# An antibody Fv against a Veg family protein

The target is a Veg family protein from Pumilibacteraceae: MRKCAKSIDEVKDYVRNLVGSPLKISVNKGRKKIIRYSGSVLAVYPQVFTLKIADNKNLELLSCSYSDIICGDIKLSEATAR

The starting Fv, with its heavy (H:) and light (L:) chains each numbered sequentially: VH: EVQLQQSGPVLVKPGASVKISCKASGYKITSYEMHWVRQSNGKSLEWIGRIVPGNGRTSYKHNFKDKASLTVDKSSSTAYMELHSLTSEDSAVYYCARENDEYWGQGTTLTVSS VL: QAVVTQESALTTSPGETVTLTCRSSTGALSRLYAVNWVQEKPDHLFTGLIAGFIYRLPGVPARFSGSLIGDKAALTITGAQTEDEAIYFCALLDPTPQVFGGGTKLTVL

Predicted structure:
């Protein structure tokens, strides 16, 4: 029933359905360092997707592979509307 | 392989409504946004709107909000655009285009004539 | 509101490198916009080439590349071929509405 690894197509669908939603973004930098951003999905492309980062002046755009979601290096969740 | 097949040309009178279809094959229609664009007088392309099939959300260019209605029938893999209250200014070729403008339908010619 | 401007026509020869440009009336483009490039061949045959300034779509020949140069988007054809004779449109997304340029007619002699 439950499968640990998602396919690239399933991850594309997941990311695509987040377009237009405010997100909490967690990036695993390794060595137990997690960096959090606020932002949204900017665009979905065949091999990558892009995030618009709202709360960092030195990083406006983050380009991500779909495998970053699969491996857990990037986690996305909808932010609470407030 | 990926193909978007649109319904045939339409001739209607002012005030009518029409529904244009765009049948997708070679991929899951729910996996990509569908955009609609028209080309008037063989020159300008004008974006009408888009639909996200997974959650049904639509976005329209402001001037098309009361003109166009976008839907998707997942079971037939077909996207639809309904156009309302047609005038001669709506005469154009209408296209469906998959996300990122990657694949386009062949176009549907709409003629609104008295 | 935004007007997207392209060269109306360009002429090149087989084997040459040609660059088409796309700019917005509302200001300099950045990676926070998305710019797509679309090719129209005779009989209203539209095909996507580039999405998001730089991402070549699957199946598009490697001679096509996209970039952001200064304040405008660019489509470069390195080693143009006779079958590249077409009209090329750029489309600007932020993220809605999408706004198309007027198109560039590329002639390959």
């Amino acid at each position: 029933m439950r499968k640990c690894a998602k396919s690239i197509d399933e991850v594309k669908d997941y990311v695509r359905n987040l377009v237009g939603s405010p997100l909490k973004i967690s990036v695993n930098k390794g060595r137990k360092k997690i960096i959090r951003y606020s932002g949204s999905v900017l665009a979905v492309y065949p091999q990558v997707f892009t995030l618009k980062i709202a709360d960092n002046k030195n990083l406006e755009l983050l380009s991500c592979s779909y495998s970053d979601i699969i491996c857990g290096d990037i986690k996305l969740s909808e932010a609470t509307a407030r | 392989e990926v193909q978007l097949q649109q319904s045939g040309p339409v001739l209607v009178k002012p005030g009518a409504s029409v529904k244009i279809s765009c049948k997708a094959s070679g991929y899951k229609i729910t996996s990509y946004e569908m955009h609609w664009v028209r080309q008037s007088n063989g020159k300008s392309l004008e974006w009408i709107g888009r639909i996200v099939p997974g959650n049904g959300r639509t976005s329209y260019k402001h001037n098309f909000k009361d003109k166009a209605s976008l839907t998707v029938d997942k079971s037939s893999s077909t996207a639809y655009m309904e156009l309302h209250s047609l005038t001669s200014e709506d005469s154009a070729v209408y296209y469906c285009a998959r996300e990122n403008d990657e694949y386009w339908g062949q176009g549907t010619t709409l003629t609104v004539s008295s | 509101q935004a007007v997207v401007t392209q060269e109306s026509a360009l002429t090149t020869s087989p084997g040459e490198t040609v660059t088409l440009t796309c700019r917005s009336s509302t200001g300099a483009l950045s990676r926070l916009y998305a710019v797509n490039w679309v090719q129209e061949k005779p009989d209203h045959l539209f095909t996507g080439l580039i999405a998001g300034f730089i991402y070549r779509l699957p199946g598009v020949p490697a001679r096509f590349s996209g970039s952001l140069i200064g304040d405008k988007a660019a489509l470069t054809i390195t080693g143009a071929q006779t079958e590249d004779e077409a009209i090329y449109f750029c489309a600007l997304l932020d993220p809605t509405p999408q706004v198309f340029g007027g198109g560039t007619k590329l002639t390959v002699l």

All structures and outcomes here are computed rather than measured, and may not reflect real binding.

## Around the target's helix

The first variant combines H:E33L and L:T96N, and its predicted binding is superior to that of the starting design. H:Glu33 only grazes the target's Arg16 (target residues carry no prefix), whereas H:Leu33 rests against Val19, plausibly a better match of nonpolar surfaces. H:Arg50 and H:Val52 also reach Val19, and H:Asn55 hydrogen-bonds to the Asn17 backbone, while L:Leu57 and L:Pro58 leave Pro46. L:96 makes no lasting contact as either residue, but the credit cannot be divided. This variant becomes the template, the best design so far, on which the next is built.

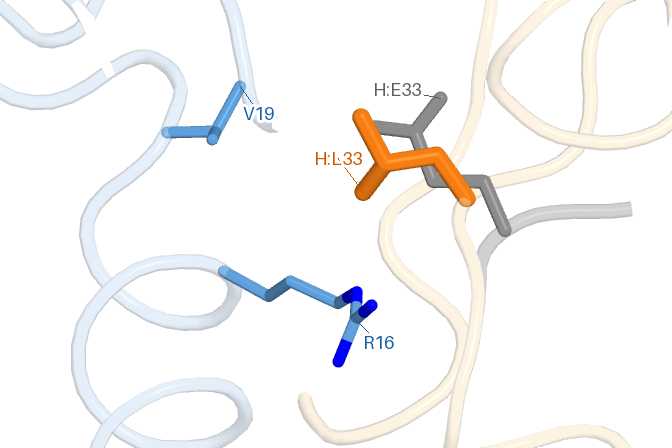
H:E33L beside Arg16 and Val19, with the old side chain in gray, the new one in orange and target residues in blue. Only one of the repeated predictions is pictured each time, with dashes for its possible hydrogen bonds; only those that persist from model to model count as bonds in the text.

H:T30S with H:Y32D probably impairs recognition severely. H:Ser30 brushes Asp13, and H:Asp32 turns the tyrosine's light touch on Arg16 into a salt bridge. However, H:Arg50 loses Val19, H:Arg57 loses Gly20, and the salt bridge from L:Asp94 to Lys52 breaks. An attractive new charge pair can come with losses across the interface.

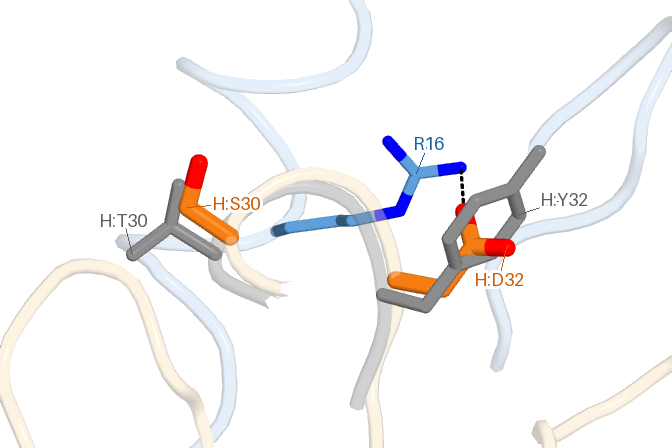
H:Y32D and H:T30S, shown with Arg16.

The computed outcome of H:Y32R with H:E99D is a large loss. The model cannot place this variant reliably, so only the old contacts can guide us. H:Glu99 lies along Arg16 and forms a salt bridge with it. Aspartate may be too short to do the same, and an arginine at H:32 may repel Arg16.

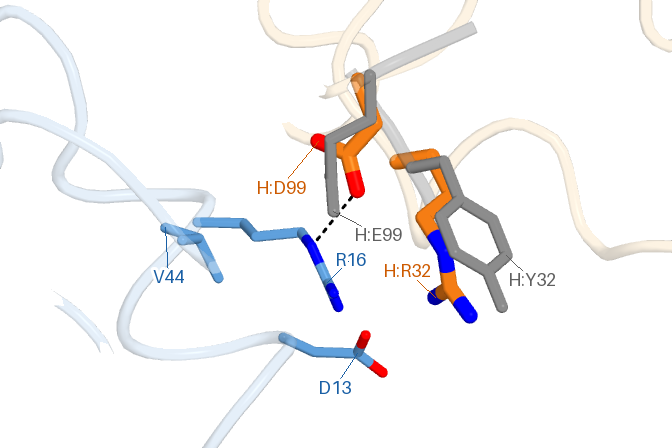
H:E99D and H:Y32R, shown with Asp13, Arg16 and Val44.

## The loops at Val19 and Tyr45

The H:R57V and H:N100L mutant should bind far less avidly than the template, and its position on the target is uncertain. H:Arg57 normally hydrogen-bonds to the Asn17 backbone and Ser21, lies against Gly20 and pairs with Glu78. H:Asn100 hydrogen-bonds to the Val44 backbone. Nonpolar side chains can supply none of these polar bonds, a likely reason for the loss.

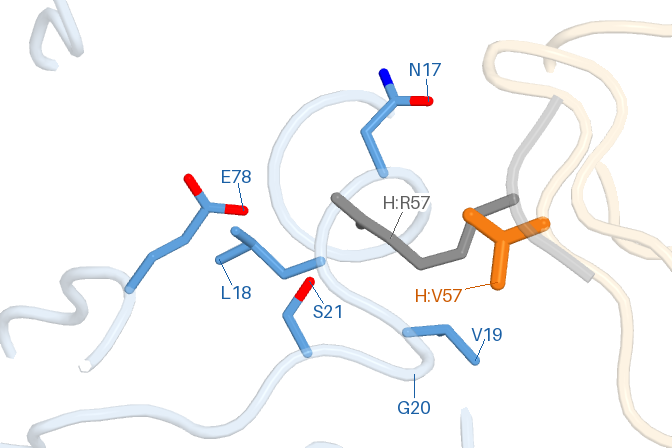
H:R57V beside the target's Asn17 to Ser21 stretch and Glu78.

For H:L33E with H:R57A, predicted affinity declines steeply, again without a trustworthy arrangement of the complex. Glutamate puts a charge back where leucine covers Val19, and alanine lacks the arginine's reach and charge. Either mutation could be responsible.

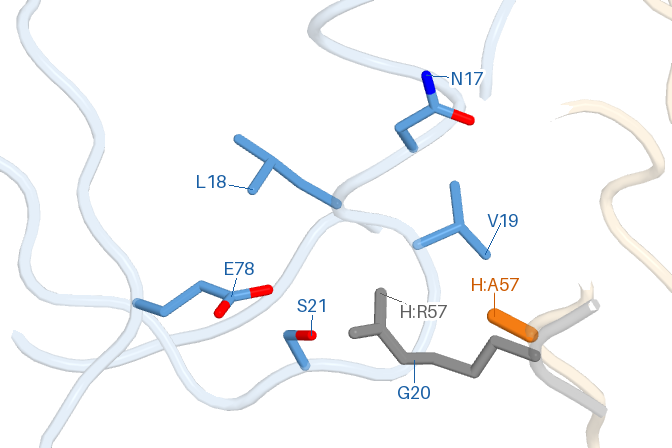
H:R57A, with the variant laid onto the template's pose, beside Asn17 to Ser21 and Glu78.

H:G54N with L:Y55H presumably leaves the binder on par with the template. H:Asn54 sits against Asn17 and hydrogen-bonds to it, where glycine scarcely made contact. L:His55 gives up the tyrosine's faint contact with Gln47. These changes may be minor or may cancel, and neither is kept.

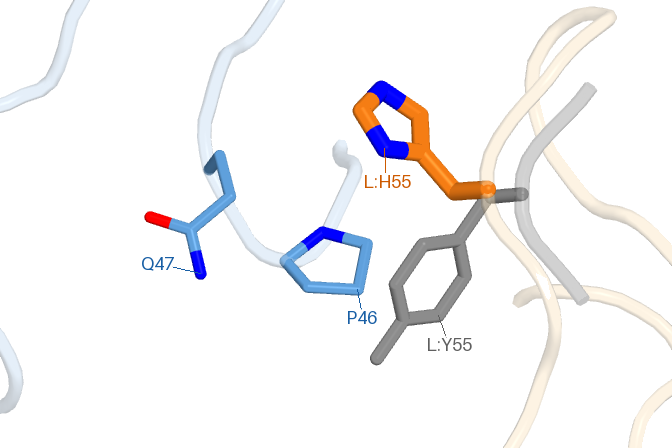
L:Y55H, shown with Pro46 and Gln47.

Set against the template, the L:Y33E and L:Y55T variant is indistinguishable in predicted binding. L:Glu33 meets Leu61, which L:Tyr33 did not steadily reach, and H:Val52 picks up Asn17. L:Thr55 has no persistent partner. Two tolerated replacements suggest that L:Tyr55 contributes little here. The template stays.

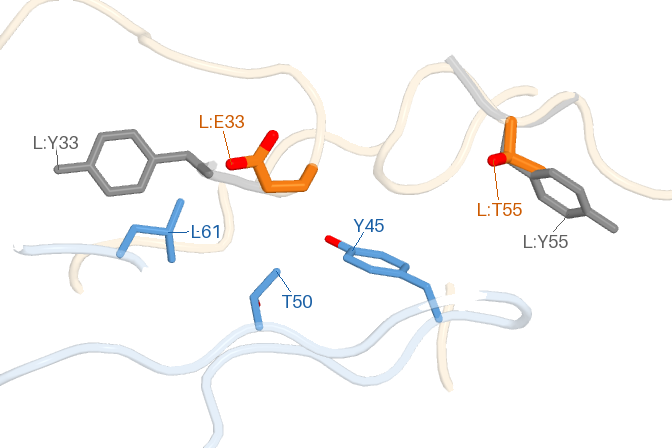
L:Y33E and L:Y55T near Tyr45, Thr50 and Leu61, with the old binder laid onto the new pose.

## The heavy-chain loops

According to the model, H:Y32V probably impairs recognition. Valine skims Arg16 much as tyrosine does, and L:Leu93 even gains contact with Tyr45, so the contacts do not explain the decline. Because this mutation comes alone, it does show that H:Tyr32 matters in the prediction, perhaps by supporting its own loop.

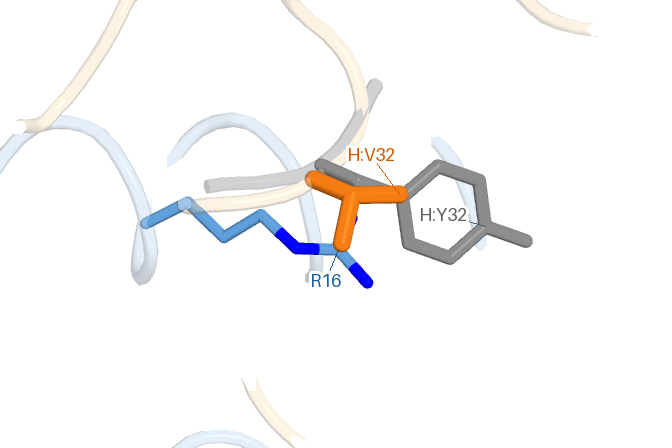
H:Y32V, shown with Arg16.

The expected result of H:N55Q with H:N100G is a large loss of binding, and no dependable complex emerges. Both asparagines hydrogen-bond to the target's backbone, H:Asn55 at Asn17 and H:Asn100 at Val44. Such bonds need precise geometry: glutamine may overshoot, while glycine removes the side chain and may loosen CDR-H3.

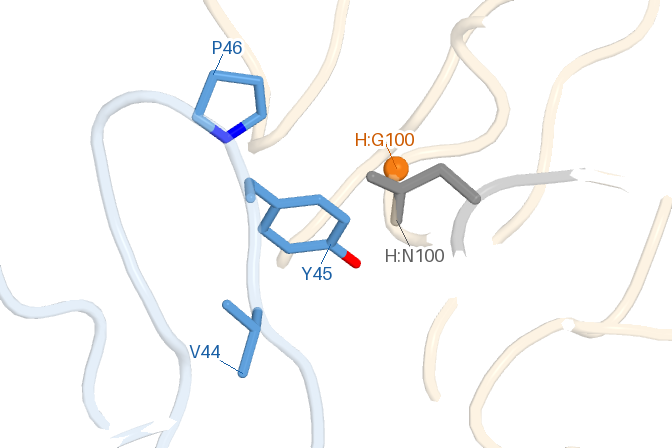
H:N100G, shown with Val44, Tyr45 and Pro46.

The H:V52I mutant should bind more avidly than the template. Valine contacts Val19, while isoleucine, one carbon larger, spans both Val19 and Asn17. H:Arg50 lets go of Val19, and H:Arg57 loses Gly20 and its bond to the Asn17 backbone, so the fuller fit at H:52 appears to outweigh these losses. This is the new template.

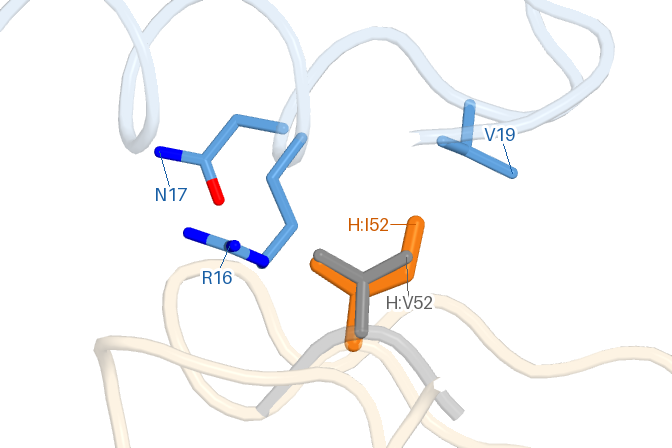
H:V52I, shown with Arg16, Asn17 and Val19.

## The target's strands and their neighbors

With L:R31K and L:A34D, predicted affinity improves on the template. L:Ala34 hardly reaches Tyr45, but L:Asp34 nestles among Leu42, Tyr45 and Thr50 and hydrogen-bonds to the last two. A short carboxylate suits their hydroxyl groups, which makes it the likelier contributor, though it is not tested alone. L:Lys31 stays peripheral, skimming Glu60 as well as the Leu61 that arginine grazed. L:Leu32 trades contact with Glu60 for a backbone hydrogen bond to Lys52, and L:Tyr55 leaves Tyr45. Both mutations join the template.

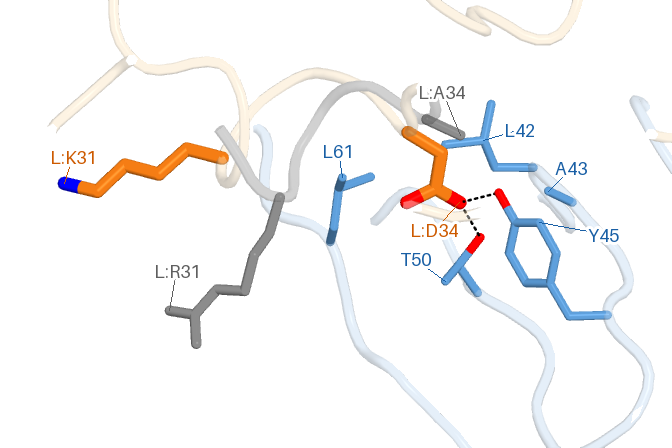
L:A34D and L:R31K, shown with Leu42, Ala43, Tyr45, Thr50 and Leu61.

L:L32D with L:P95V presumably makes a binder about equal to the template. The bond from L:32 to Lys52 survives, as is reasonable for one made through the binder's backbone. L:Val95 keeps the proline's contact with Lys52 but exchanges Leu42 for Gly20. The pair is not kept.

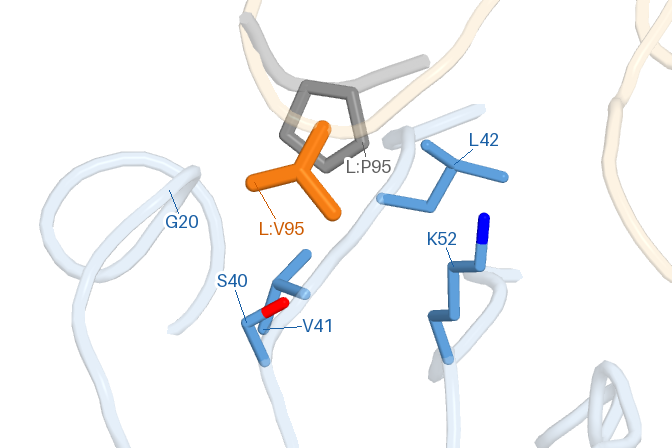
L:P95V, shown with Gly20, Ser40, Val41, Leu42 and Lys52.

The H:I52V and L:L93Y variant is predicted to be far inferior to the template in binding. H:Val52 retains Val19 but loses Asn17, although H:Arg57 recovers its bond to that residue's backbone. L:Tyr93 lies against Leu42, as leucine does. The reversion gives up an earlier gain, but the tyrosine may also have a cost.

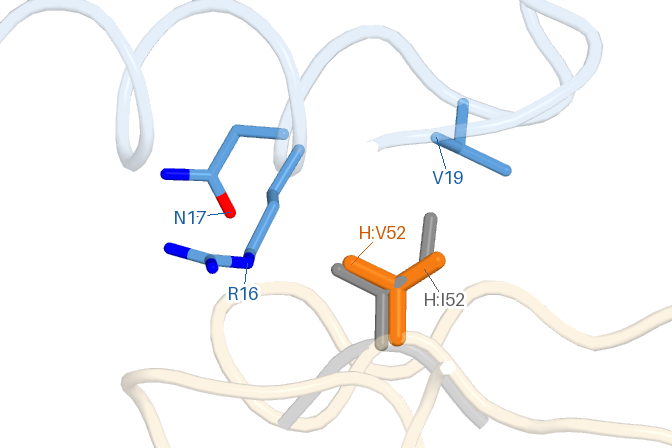
H:I52V, shown with Arg16, Asn17 and Val19.

L:L93Y alone probably weakens recognition. The ring touches Ala43 as well as Leu42, and L:Pro95 gains Val19, but L:Asp34 no longer rests against Thr50. The bulkier side chain may disturb the aspartate's fit. The drop is smaller than in the previous variant, which again points to the value of H:Ile52.

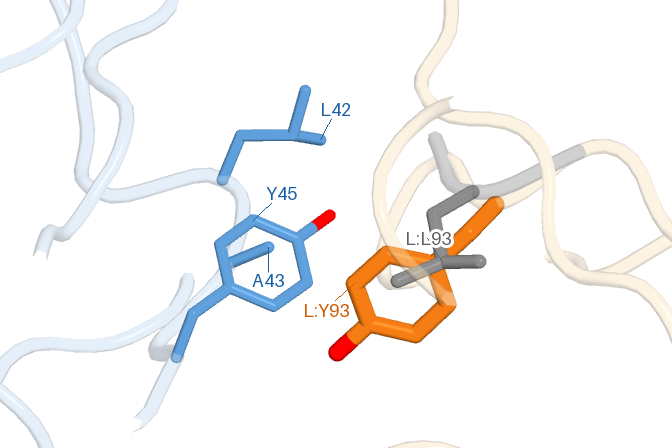
L:L93Y, shown with Leu42, Ala43 and Tyr45.

For H:Y32D with L:D34Y, the modelled outcome is a large loss. L:Tyr34 contacts Tyr45, Thr50 and Leu61 and hydrogen-bonds to Ser63, but gives up Leu42 and the aspartate's hydrogen bonds. L:Leu32 loses its bond to Lys52. This time H:Asp32 only grazes Arg16, and H:Glu99 stops lying along Arg16 and meets Val44. Since H:Y32D also appears in an earlier poor variant, the blame cannot go to L:D34Y alone.

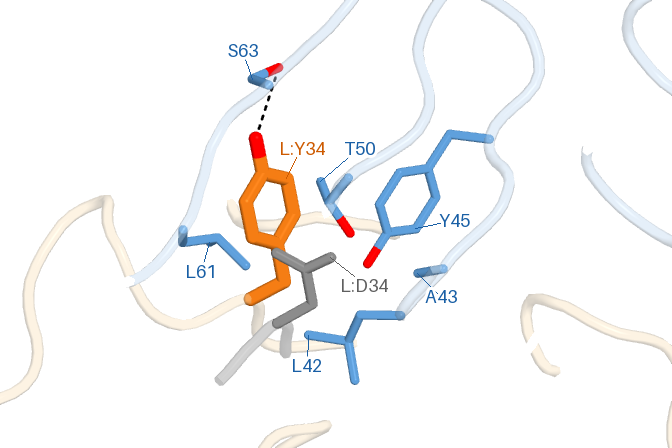
L:D34Y, shown with Leu42, Ala43, Tyr45, Thr50, Leu61 and Ser63.

## The light-chain loops

The L:Q98M mutant should bind about as well as the template. Neither glutamine nor methionine makes lasting contact with the target, which probably explains the indifference. Glutamine stays.

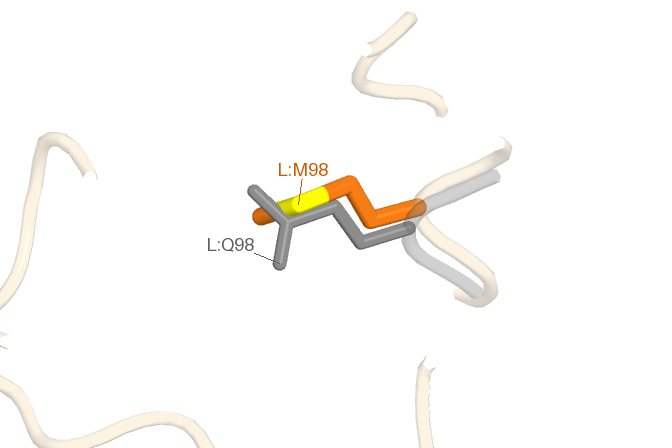
L:Q98M, with no target residue close enough to be drawn.

With L:L32D and L:P97T, predicted affinity rises above the template's. L:Asp32 keeps the backbone bond to Lys52, L:97 stays off the target as either residue, and L:Pro95 gains Ser40. L:L32D brought no gain alongside L:P95V, so replacing L:Pro97 may help by letting CDR-L3 settle differently. Alternatively, L:P95V may have masked a benefit from the aspartate. The contacts do not settle this, and both mutations are kept.

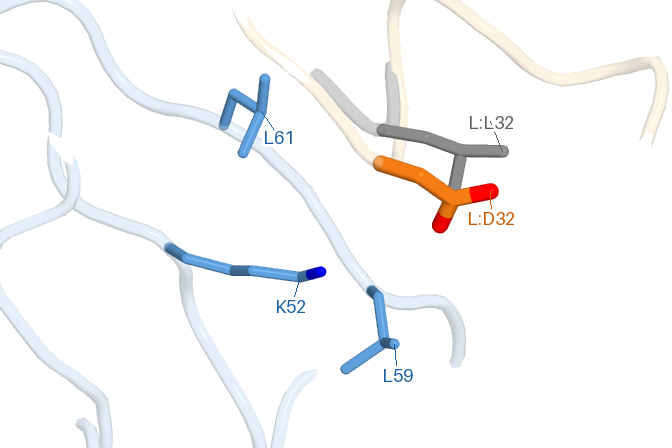
L:L32D, shown with Lys52, Leu59 and Leu61.

## What this target wants from a binder

That last variant is the best overall, with a confidently modelled interface and far better predicted binding than the starting design. It carries H:E33L, H:V52I, L:R31K, L:L32D, L:A34D, L:T96N and L:P97T.

Its sequence is: VH: EVQLQQSGPVLVKPGASVKISCKASGYKITSYLMHWVRQSNGKSLEWIGRIIPGNGRTSYKHNFKDKASLTVDKSSSTAYMELHSLTSEDSAVYYCARENDEYWGQGTTLTVSS VL: QAVVTQESALTTSPGETVTLTCRSSTGALSKDYDVNWVQEKPDHLFTGLIAGFIYRLPGVPARFSGSLIGDKAALTITGAQTEDEAIYFCALLDPNTQVFGGGTKLTVL

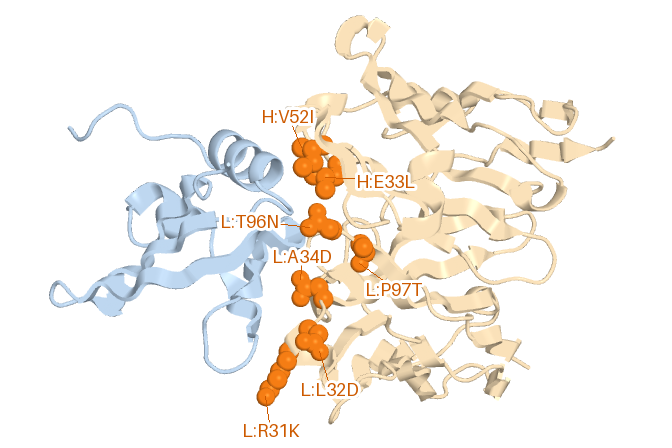
The final complex, with the target in pale blue, the binder in pale orange and side chains that differ from the start as orange spheres.

On the heavy chain, the predictions favor nonpolar cover for Val19, from H:Leu33 and H:Ile52, surrounded by well-placed polar groups. H:Glu99 pairs with Arg16, which also bonds to the H:Ser31 backbone. H:Arg57 engages Ser21 and Glu78, while H:Asn55 and H:Asn100 bond to the target's backbone at Asn17 and Val44. Every variant that replaces H:Asn55, H:Arg57, H:Glu99 or H:Asn100 fares much worse, although always with a second mutation.

On the light chain, the predictions favor a short hydrogen-bond acceptor, L:Asp34, between Tyr45 and Thr50. L:Pro95 lies against Ser40, Leu42 and Lys52, and the L:32 backbone holds Lys52. In the final complex, L:Asn96 also bonds to the Gly20 backbone. L:55 and L:98 appear tolerant of the changes tried.

The predictions argue against replacing H:Tyr32, despite its slight contact, against shrinking H:Ile52 to valine, and against tyrosine at L:93 and possibly L:34. Judge any new contact by what happens to the rest of the interface when it forms.